Student: The target is an ABC transporter ATPase from Ornithobacterium rhinotracheale: MISEYFTTFPPEARLWIFMGERSFSPEEEKFIDEKLNNFLPEWNAHGKEMKAEFKILYHQFIVLVADESFTVASGCSIDSLTRVFKSLEQDLNLKLTNRMLIPFKADDKIETLTLKAFSQAVKNKEISSETIVFDNSVANLQDFRQKWELPLAQSWAKKFL

The starting nanobody is: ELQLVESGGGLVQAGGSLTVSCAASGDDFIFYRFGWSRQAPGKERELVAEIDFRDIPKYADTVKGRFTISRDNAKNTLYLQMNSLKPEDTAMYYCAARDSDDEDLIYTHWGQGTQVTVSG

The predicted pose of the binder on its target:
């Protein structure tokens, strides 16, 4: 359950979602785990104590949450986060920041389509109003719990029905 | 193909407000990313606001908090609401579009522009 993740963080905690252009292999997940576990202590060392966690969900999403109740410059923190994910992209030869792909559930798998292909699939009834669609633009923990995955009819994508 | 026509420009006093509109004709309005750019005399064109296919806006620091971009998919119309206008906001304002599936492409569709002049 999405509500079971990050239970020690407040609802306003800042959140980022990075999505692989395809599913991660177990070896890729281990590499991501190691890289991020090495990064987070250094990220917390740039100012006041910063509490952060991450989870890899559905073998394709990296979800990172931070309690930004510190006075550290957010621009510098965001730049370093961006750099570690760019490094991951290079190490894995895998895009993690392609915002052009629309993720949805099909037969217990995550599938992605471009916007026009997604819209066509909805028109062709290959994607239904009950299909779970993801919104990787959610930016805090409360929105993640409420809006990250929803049936199409209740999601940001309902306008394509 | 997609055609863009701006309207609503004019003369306004400093501190005032103005809304400019961009009517889009053609199919596929919902698939485009839209932006508003402006060009003042003797200056380079500046992207001041952008709205993506999820209706999530982005703003230049020079207009953040004062300008609001929006779109009406039923009317195929893009809007820029400009509040607390300053003389330095005086410029020709252009509506622009690019295909949302082409993330790395520059804006490929442009309107003719509408003049906004802020006096005072």

Tutor: Every structure and binding outcome we discuss is computed, not measured.

Student: What happens to predicted binding when the binder carries F31H/R54I, numbering sequentially along each chain?

Tutor: It probably deteriorates sharply. In CDR1, F31 lies against target L115, K116, S119 and F160, while R54 in CDR2 rests on target W156. The candidate has no reliable pose, so neither change can be blamed alone.

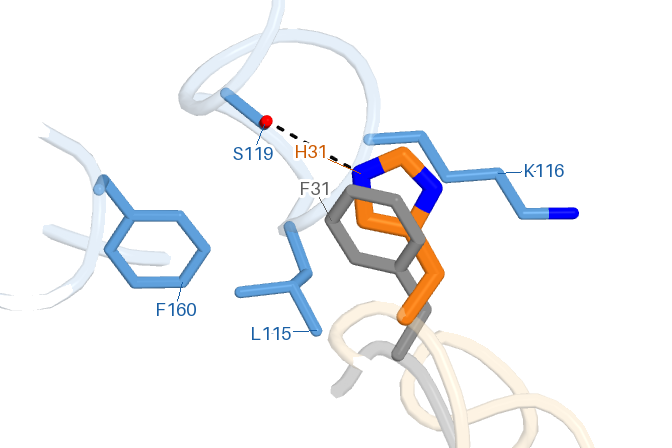
F31H beside target L115, K116, S119 and F160, with the old side chain gray, the new one orange and target residues blue. Only one of the repeated predictions is pictured each time, with dashes for its possible hydrogen bonds; only those that persist from model to model count as bonds in the text.

Student: Is I30L/F31L expected to hold the target more firmly than the parent does?

Tutor: Yes, firmer binding is predicted, and this becomes the parent. L30 reaches target K159 as well as F160, while L31 keeps only target L115 and K116. Binder D99 loses its salt bridge to K116. Together, the leucines may fit this patch of nonpolar groups and lysine stems better.

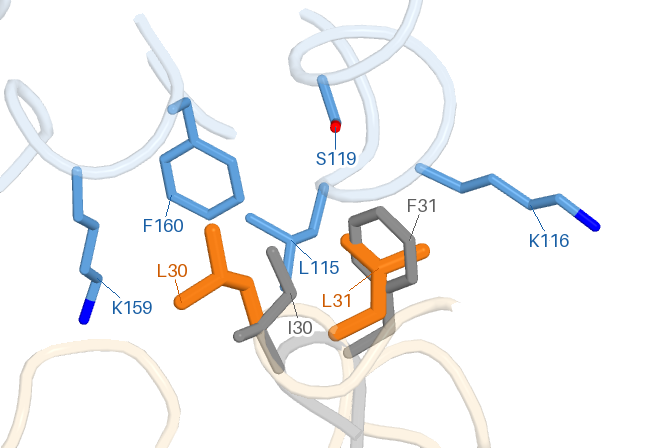
I30L/F31L with target L115, K116, S119, K159 and F160.

Student: Does D55G/D101S improve modelled affinity?

Tutor: No, modelled affinity drops steeply. The parent's D55 forms a salt bridge with target K159, and D101 in CDR3 sits against target T114 and L115, hydrogen bonding to the backbone of L115 and K116. No dependable pose emerges, perhaps because one or both carboxylates anchor the binder.

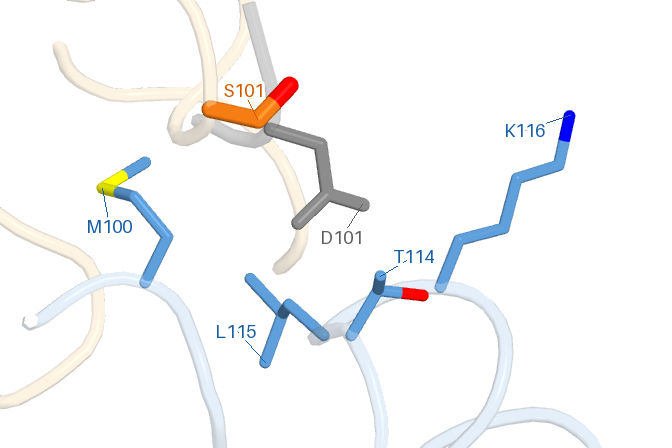
D101S laid onto the parent's pose, with target M100, T114, L115 and K116.

Student: What does R33N/I56V do to predicted affinity?

Tutor: It is predicted to rise, and both changes carry forward. Binder position 33 makes no lasting target contact and 56 only grazes target S137, before and after, so contacts don't explain the gain.

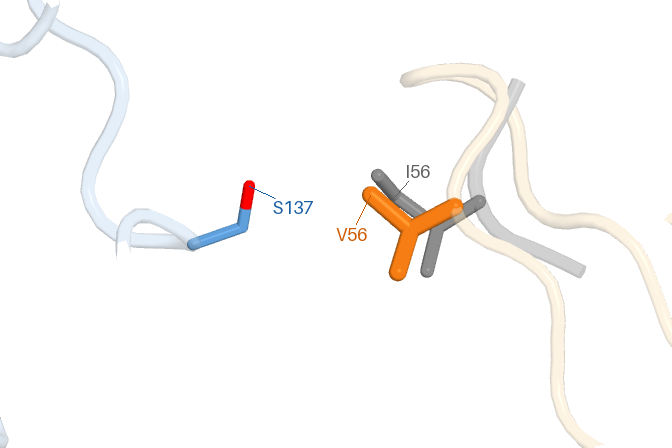
I56V near target S137.

Student: Explain what L31E/S100F does to computed binding.

Tutor: It severely impairs computed binding, leaving the pose uncertain. The parent's L31 leans on target L115 and K116, and its S100 brushes target M100 and L115. Glutamate may be costly to bury, or phenylalanine may crowd CDR3.

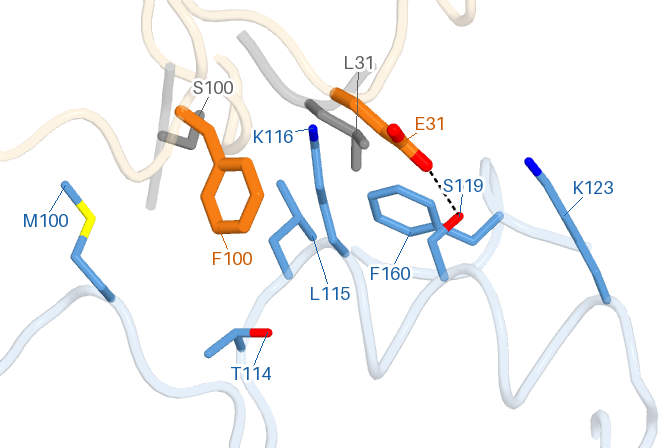
L31E/S100F with target M100, T114, L115, K116, S119, K123 and F160.

Student: Before I order F34Y, is it expected to hurt binding?

Tutor: No, it's predicted to be essentially neutral, and the parent stays. Neither ring at this CDR1 position steadily touches the target.

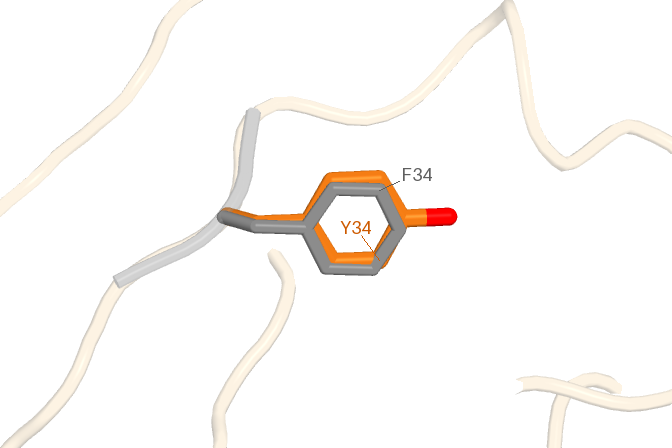
F34Y, with no target residue close enough to draw.

Student: What happens to predicted binding with D104S?

Tutor: It probably improves, giving a new parent. Neither residue engages the target, but binder D28 gains a salt bridge to target K123, and binder D101 regains contact with target T114. Removing a charge from the acidic CDR3 may help the loops settle.

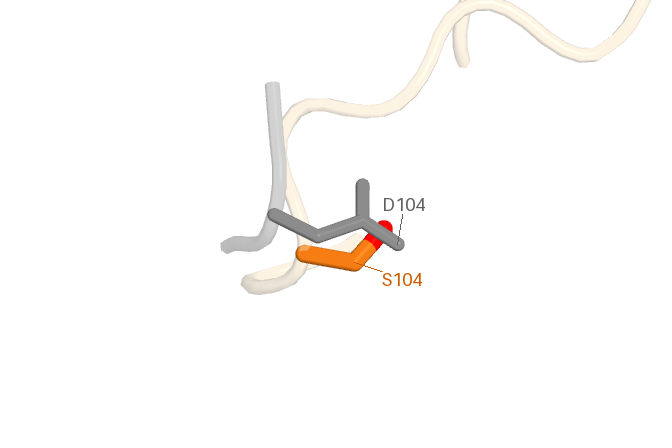
D104S, with no target residue nearby.

Student: Does P57T/R98V leave the target more firmly bound in the predictions?

Tutor: No, predicted binding is about as firm, so neither change is kept. Both binder positions lack steady target contact before and after.

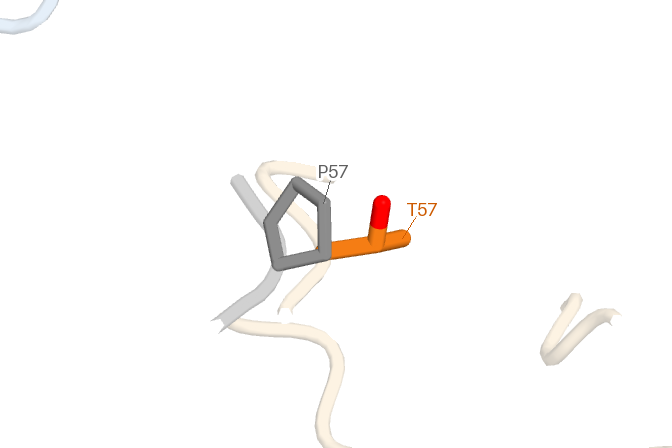
P57T, with no target residue in range.

Student: Could you tell me whether L31T/R54S improves computed affinity?

Tutor: No, computed affinity falls a long way. In the current parent, R54 hydrogen bonds to the target's R99 backbone, pairs with its D135 and lies on its W156. S54 merely skims target K159, and binder F53 loses target I102. T31 keeps leucine's partners. New links from binder D27 and D99 to target K116, and from binder D28 to target S119, don't compensate. Losing arginine is a plausible cause, though threonine may contribute.

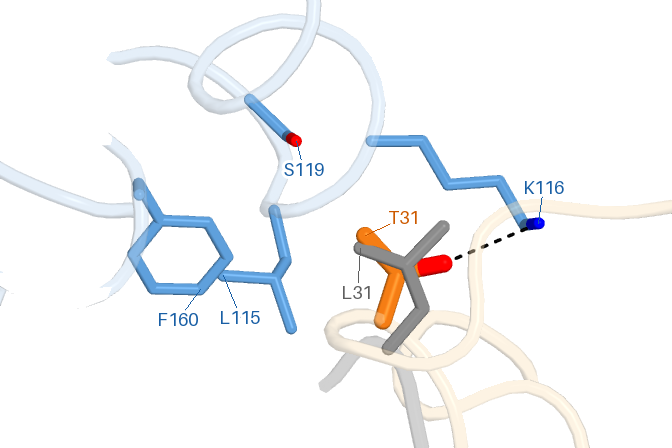
L31T with target L115, K116, S119 and F160.

Student: What does R98V alone do to modelled affinity?

Tutor: Nothing meaningful is predicted, and the parent stands. Neither residue makes steady target contact, though binder L105 replaces E103 against target M100.

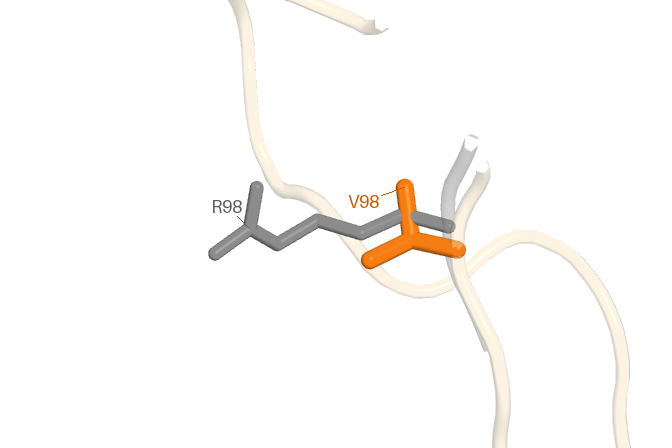
R98V, with no target residue close by.

Student: Explain the predicted effect of R54E/D102N.

Tutor: It is expected to impair binding greatly. E54 still touches target W156 and gains a salt bridge to target R99, but loses the backbone hydrogen bond and puts negative charge beside target D135, arginine's former partner. Binder position 102 grazes target M100 either way. Repulsion seems the likelier explanation, although the changes aren't separated.

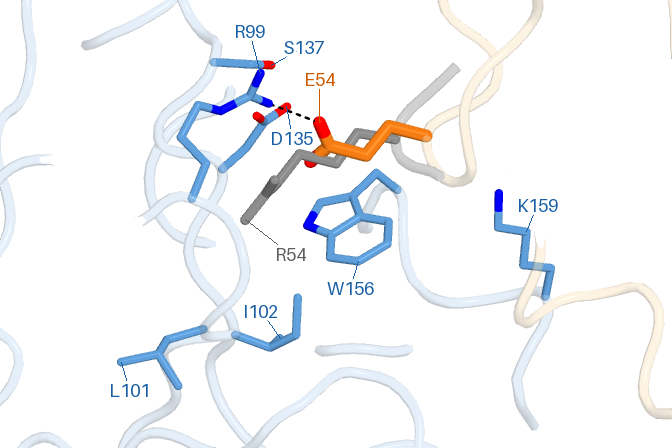
R54E among target R99, L101, I102, D135, S137, W156 and K159.

Student: Before D28L/F53S goes on the order sheet, does it hurt predicted binding?

Tutor: Yes, predicted binding suffers badly, with no trustworthy pose. The parent's D28 pairs with target K123. Its F53 nestles against target I102, L115 and W156 and makes a backbone hydrogen bond to K159. Leucine cannot form a salt bridge and serine cannot cover that hydrophobic surface, so either loss could matter.

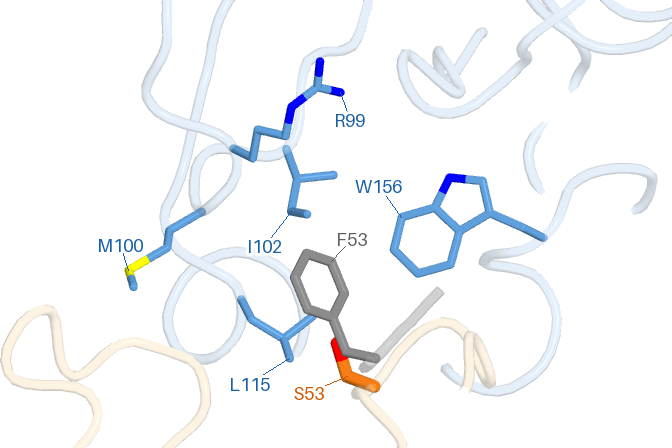
F53S with target R99, M100, I102, L115 and W156.

Student: What happens to modelled binding when the binder carries F53W/S100L?

Tutor: It probably deteriorates substantially. W53 retains phenylalanine's contacts, and L100 presses on target M100 and L115, which serine only brushes. However, binder D101 loses its packing against target T114 and L115 and its hydrogen bond to the L115 backbone. Extra bulk at either position may displace it.

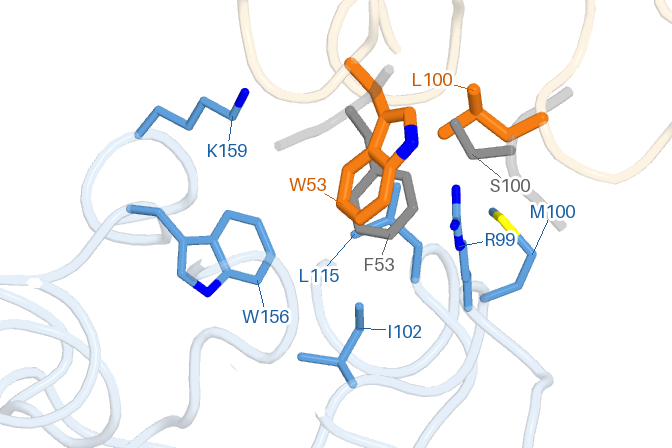
F53W/S100L with target R99, M100, I102, L115, W156 and K159.

Student: Is L30D expected to hold the target more firmly than the parent does?

Tutor: No, far less firmly, by prediction. D30 still lies against target K159 and F160, and binder L31 now reaches F160 too, but binder D28 loses its salt bridge to target K123. A carboxylate probably sheds water at a cost beside that ring, even with lysine nearby.

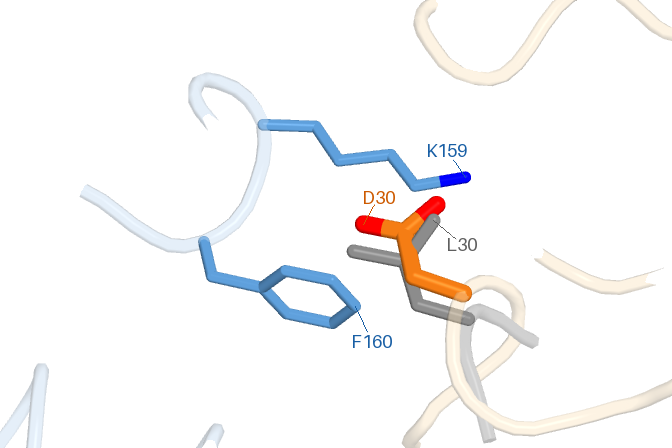
L30D beside target K159 and F160.

Student: Does F34Y/S100A improve predicted affinity?

Tutor: Yes, predicted affinity improves, and both changes are kept. Position 34 still has no steady target contact, and A100 touches target M100 and L115 as lightly as serine does, so contacts offer no explanation. F34Y is neutral on an earlier parent, which points toward alanine, though a joint effect remains possible.

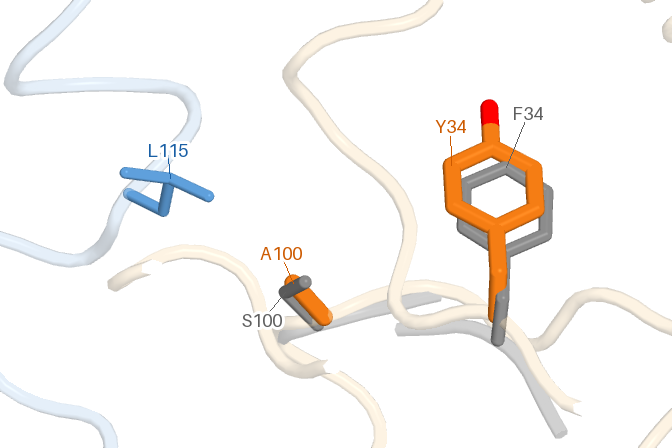
F34Y/S100A with target L115.

Student: Which design is best overall?

Tutor: The one carrying I30L/F31L/R33N/F34Y/I56V/S100A/D104S, predicted to bind far better than the start, with a confidently modelled interface.

Its sequence is: ELQLVESGGGLVQAGGSLTVSCAASGDDFLLYNYGWSRQAPGKERELVAEIDFRDVPKYADTVKGRFTISRDNAKNTLYLQMNSLKPEDTAMYYCAARDADDESLIYTHWGQGTQVTVSG

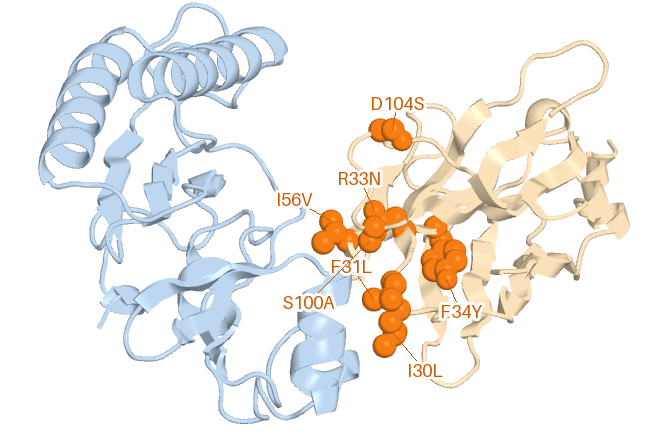
The final complex, with the target pale blue, the binder pale orange and side chains that differ from the start as orange spheres.

Student: What does this target want from a binder?

Tutor: The predictions favor nonpolar packing bordered by matched charges. In CDR2, that means phenylalanine at 53 against target M100, I102, L115 and W156. Arginine at 54 meets target D135, W156 and the backbone of R99 and L101, while aspartate at 55 pairs with target K159.

In CDR1, they favor leucine at 30 against target K159 and F160, leucine at 31 against target L115 and K116, and aspartate at 28 facing target K123. In CDR3, they favor a small residue at 100, aspartate at 101 to hydrogen bond with the target's L115 and K116 backbone, and serine over aspartate at 104.

They disfavor aspartate at binder position 30. Less certainly, since these changes come in pairs, they argue against polar residues at 31, bulk at 100, and replacing the binder's D28, F53, R54, D55 or D101.